The starting design is an 85-residue minibinder that lays its first helix across the β-sheet of its target, a DUF3240 domain-containing protein.

Target: MKLLLFLYQGSRPDQLHDLVRDLGLVGHTDLGRVHGAGETGRREGTRAHPGSGSAMFSVVEAERVAAVLSDARAAAAALPSGERLHCFVLPVEAML

Starting design: MEIKVDGDFDDIDDIIMAMIAFIIIAAYAGLPEATLVIDENHRIPVKTERLDDNTFKATLEYNGTDVEVTGTMVDDELEVEVKES

The binder's first and seventh strands pair with target strands through backbone hydrogen bonds. Its helix covers the target's hydrophobic L7, L31, F88 and L90, while its D11, D13 and D14 form salt bridges with target R84. All structures and binding outcomes here are predictions from modeled complexes, not measurements.

Trial 1 is D14E/V82T. Binder D14 bridges to target R84 and hydrogen-bonds to H86, while V82 grazes target P50. The predicted effect on binding is detrimental, so the starting sequence remains the working design. No reliable pose emerges to show which change is responsible.

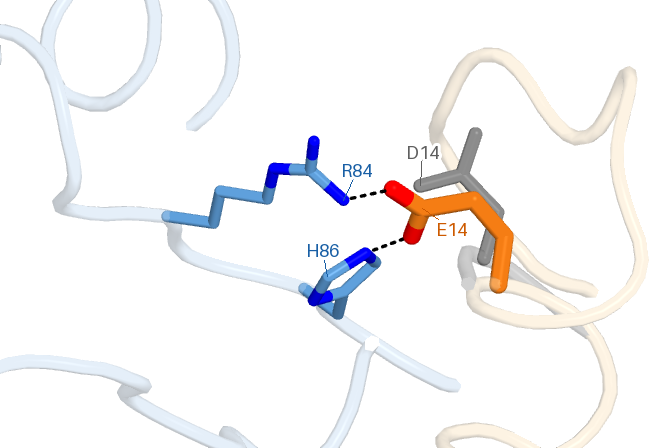
D14E beside target R84 and H86, with the old side chain gray, the new one orange and target residues blue. Here and below, any dashes link polar atoms that lie close in one sampled model; the discussion ignores those that don't recur across predictions.

Trial 2 is D6E/V80Y. Binder D6 contacts target L69, R73 and C87, and V80 makes backbone hydrogen bonds with target H35 and A37. When the pair is modeled, the complex is stabilized, and both changes are kept. E6 holds much the same contacts, whereas Y80 adds packing against target V34, H35, G36 and P50 and a hydrogen bond to the G51 backbone. The ring plausibly reinforces the strand pairing, though its contribution is not isolated.

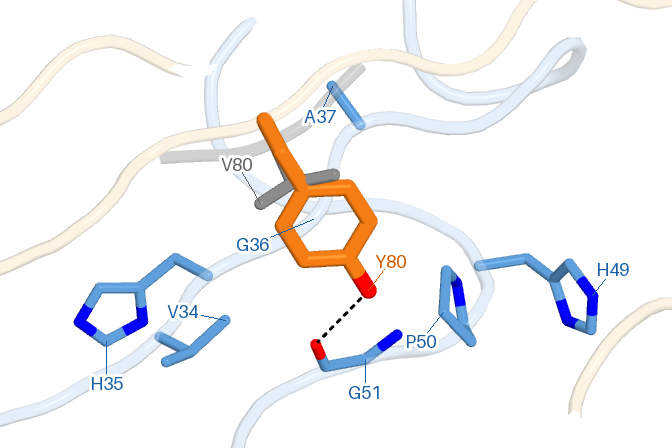
V80Y among target V34, H35, G36, P50 and G51.

Trial 3 changes binder E81, which only brushes target A37. E81F, written E81→F: no appreciable change in predicted binding, and it is not kept. The ring lies against target A37, G38 and E39, but binder E6 loses its backbone bond to target C87, perhaps offsetting the gain.

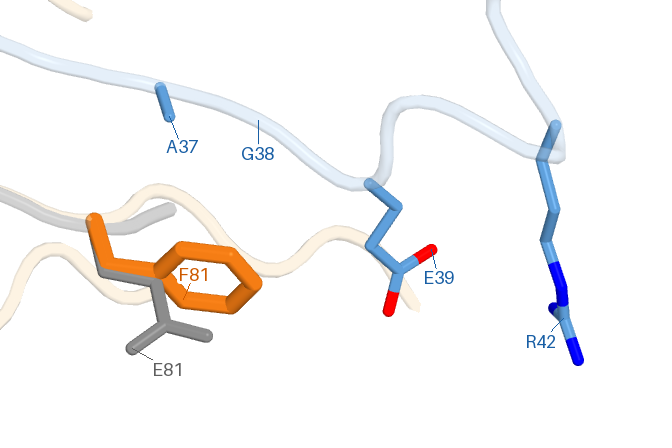
E81→F near target A37, G38 and E39.

Trial 4 is I24→Y, at a helix position that scarcely reaches target L31 and A55. The predicted effect is favorable, and Y24 joins the working design. It packs against target L31, V34 and A55, suggesting that the larger side chain fills space left between helix and sheet.

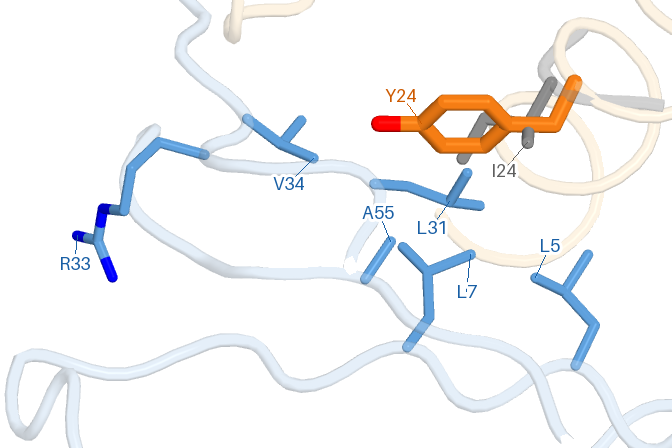
I24→Y facing target L31, V34 and A55.

Trial 5 is D13→E/V74→K. Binder D13 forms salt bridges with target R47 and R84; V74 has no lasting contact. The modeled complex is essentially unaffected, and neither change is kept. E13 rests against target R84 without those bridges, so they may contribute little.

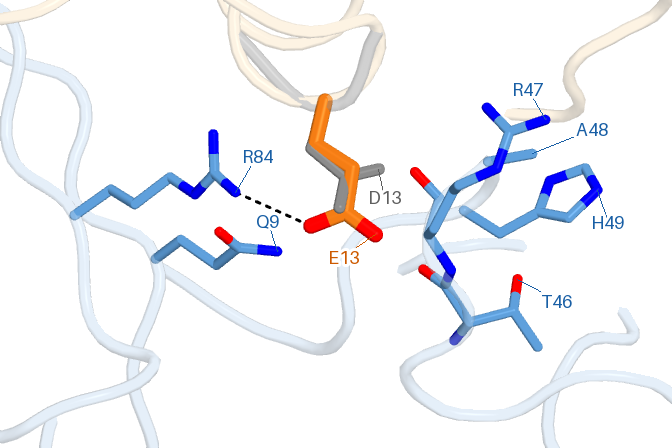
D13→E near target R47 and R84.

Trial 6 changes binder T65, a sixth-strand residue with no consistent target partner. T65→I: no real change in expected binding, so the working design stands. Isoleucine finds no partner either, which probably explains the result despite some new packing elsewhere.

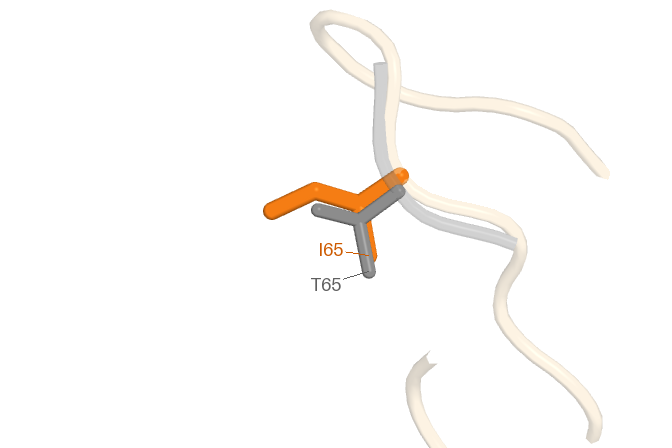
T65→I, with no target residue close enough to draw.

Trial 7 is I25→V/A29→G, in the helix, where I25 touches target L90 and A29 touches target M95. The computed effect on binding is favorable, and both are carried forward. The pose shifts: V25 meets target A94, G29 makes little contact, and binder I3 trades target F88 for P91 and A94. Smaller side chains may let the helix settle differently, but the contacts do not clearly explain the gain.

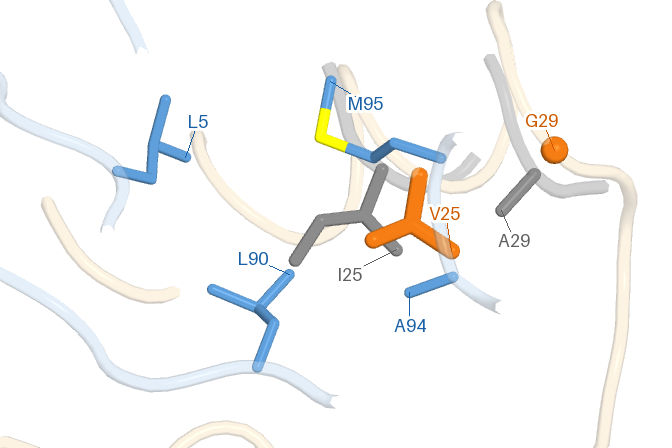
I25→V/A29→G beside target L90, A94 and M95.

Trial 8 is I20→L/Y24→P. Binder I20 rests on target L7, and Y24 on target L31, V34, A55 and M95. When these changes are modeled, the complex is greatly destabilized, and they are dropped. There is no dependable pose. Proline is the likelier culprit, since it removes the ring and disrupts helical hydrogen bonding, but leucine is not tested alone.

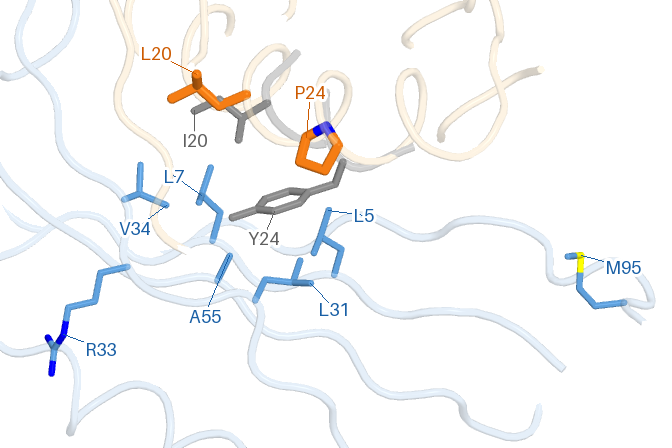
I20→L/Y24→P opposite target L7, L31, V34 and A55.

Trial 9 changes binder M1, which touches target E93, and D14, which engages target R84 and H86. M1→T/D14→E: about the same predicted binding, and neither is retained. T1 loses contact. E14 keeps the R84 salt bridge but not the H86 hydrogen bond, and binder D11 and D13 lose their bridges to that arginine. Glutamate is thus tolerable here, so the loss in trial 1 may reflect V82→T or the earlier background.

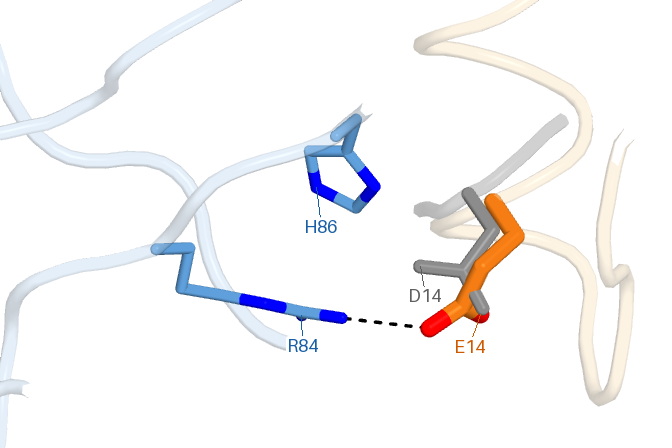
D14→E with target R84 and H86.

Trial 10 is M17→F/Y24→V. Binder M17 nestles among target L7, R84, H86 and F88, while Y24 covers the patch around target L31 and V34. The predicted effect is strongly detrimental, and the pair is discarded. No trustworthy pose results. A rigid ring may fit poorly where methionine can bend, and valine probably cannot span the space tyrosine fills.

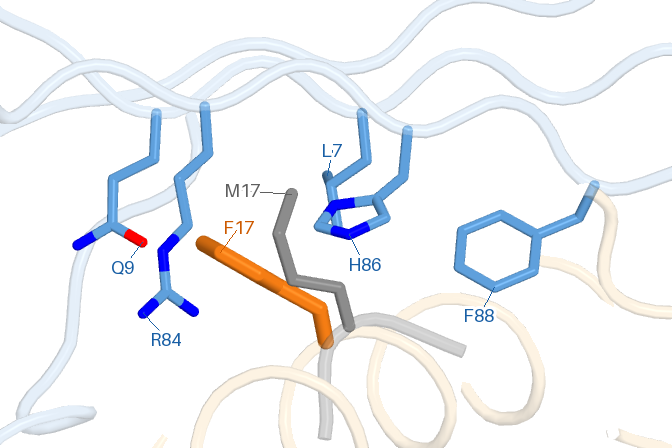
M17→F among target L7, R84, H86 and F88.

Trial 11 is D11→Y/Y80→I. Binder D11, in a loop, pairs with target R84, and Y80 lies along target V34, H35 and G36. Once modeled, the complex is severely destabilized, leaving the working design as it is. The binder cannot be placed with confidence; losing the charge, the ring at 80, or both could be responsible.

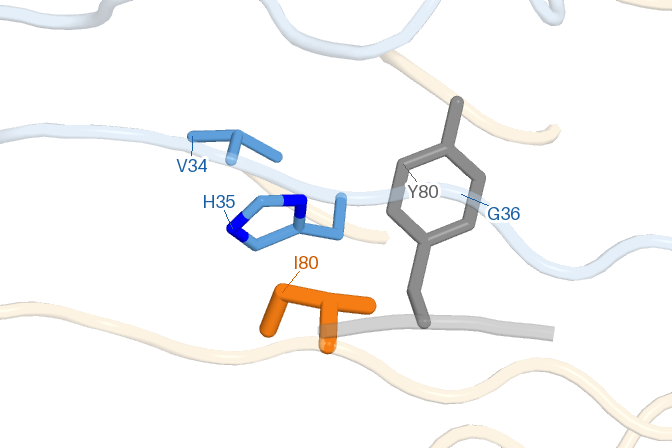
Y80→I alongside target V34, H35 and G36.

Trial 12 changes binder M17, seated between target L7 and F88, and Y80, on target V34 through G36. M17→L/Y80→M: a far worse predicted binder, which is set aside. The pose moves, with L17 packing only against target H86 and M80 only against V34, although the backbone bond to H35 survives. Hydrophobicity alone seems insufficient without the shape to cover these surfaces.

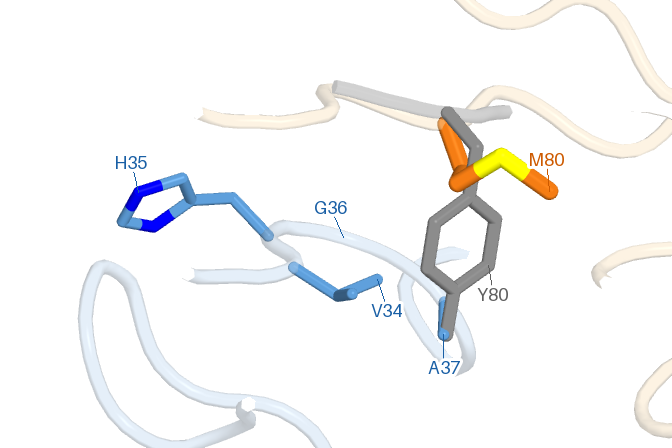
Y80→M next to target V34, H35, G36 and A37.

Trial 13 is D13→E/E79→D. Binder D13 bridges to target R84, and E79 skims target H35. The predicted effect is neutral, and neither is adopted. E13 again replaces the salt bridge with simple packing, and D79 stays marginal, suggesting that side-chain length matters little at either site.

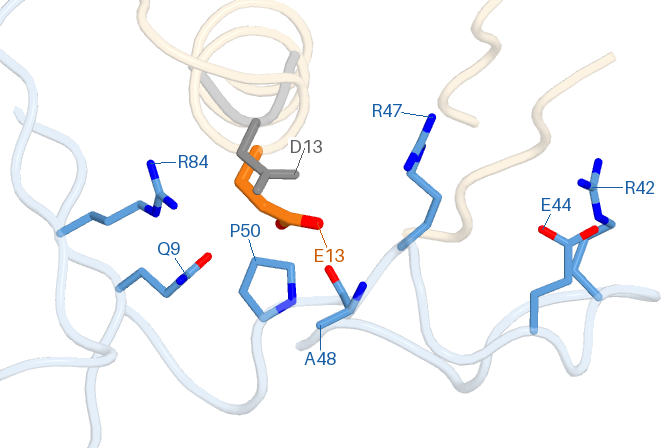
D13→E in the vicinity of target R47 and R84.

Trial 14 is Y24→I/Y80→V, restoring the starting residues where the tyrosines cover the target's L31 patch and V34–G36 stretch. When this is modeled, the complex is sharply destabilized, so both tyrosines stay. In a shifted pose, I24 reaches only target L31, and V80 makes backbone bonds without the packing. This supports the inference that the rings supply important coverage.

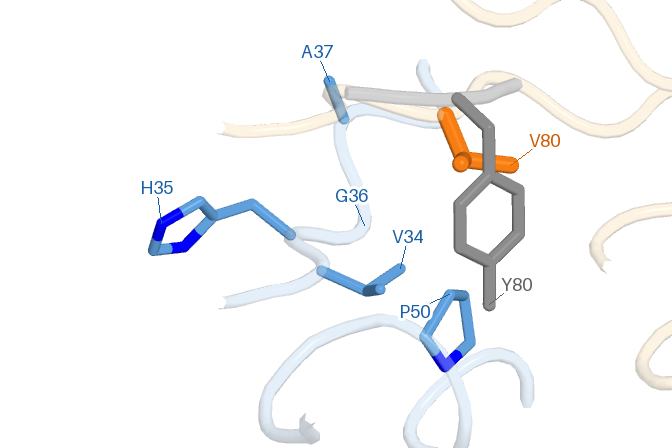
Y80→V by target V34, H35, G36 and A37.

Trial 15 changes binder E77, which leans on target R33, and L78, whose backbone pairs with target R33 and H35. E77→W/L78→R: a much worse binder by prediction, and not carried forward. The pose is uncertain, but removing an acid and adding a positive charge near target R33 could disturb the strand pairing.

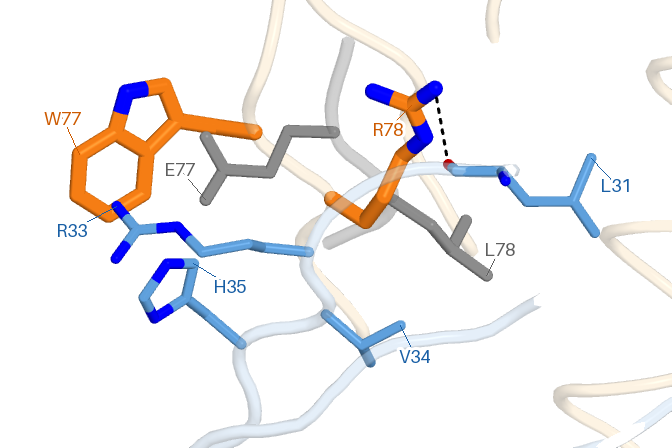
E77→W/L78→R near target R33, V34 and H35.

Trial 16 is G7→A/E81→F. Binder G7, in a loop, lightly contacts target C87 and F88, and E81 just reaches target A37. The predicted effect is favorable, and both are kept. A7 grazes target H86, F81 packs against target A37, and binder I3 returns to target F88. Since E81→F alone is neutral in trial 3, the gain may come from alanine stiffening the loop, from the combination, or from the altered background.

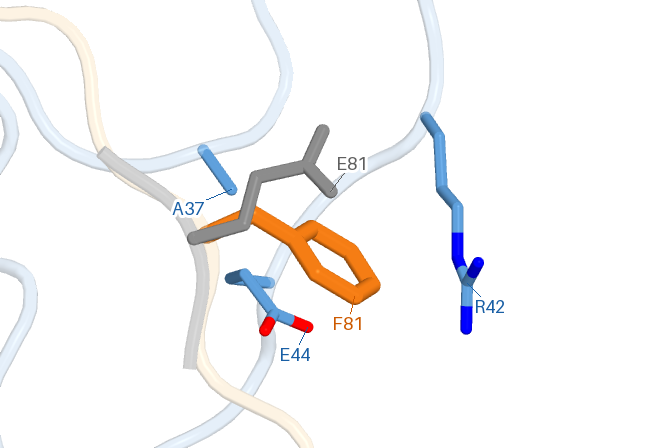
E81→F with target A37, R42 and E44.

This is the best design overall, carrying D6→E/G7→A/I24→Y/I25→V/A29→G/V80→Y/E81→F. It is predicted to bind far better than the start, with a confidently modeled interface.

Final design: MEIKVEADFDDIDDIIMAMIAFIYVAAYGGLPEATLVIDENHRIPVKTERLDDNTFKATLEYNGTDVEVTGTMVDDELEYFVKES

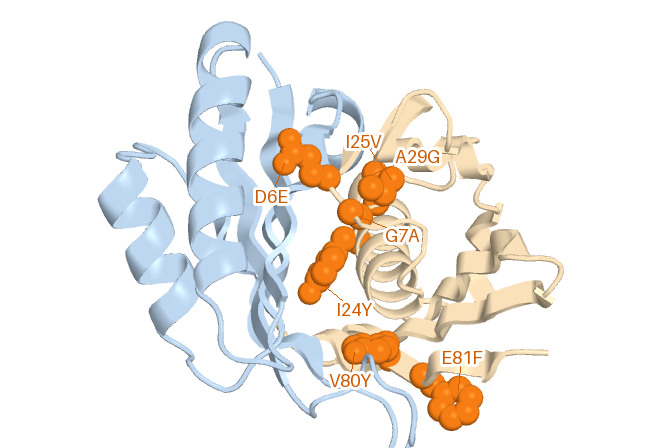
The whole final complex, with the target pale blue, the binder pale orange and side chains that differ from the start as orange spheres.

The predictions favor a binder that pairs with target strands on both sides of a closely fitted hydrophobic helix: K4 bonds to the backbone of target V89, and L78 and Y80 to that of target R33, H35 and A37. They favor tyrosines at binder positions 24 and 80, flexible methionine at 17, and acidic residues facing target R73 and R84, though not every salt bridge appears necessary. Small residues at binder 25 and 29 are favored as a pair, as are A7 and F81. Likely things to avoid, each seen only in combined changes, are shrinking the tyrosines, replacing M17 with leucine or phenylalanine, putting proline in the helix, and placing bulk and positive charge beside target R33.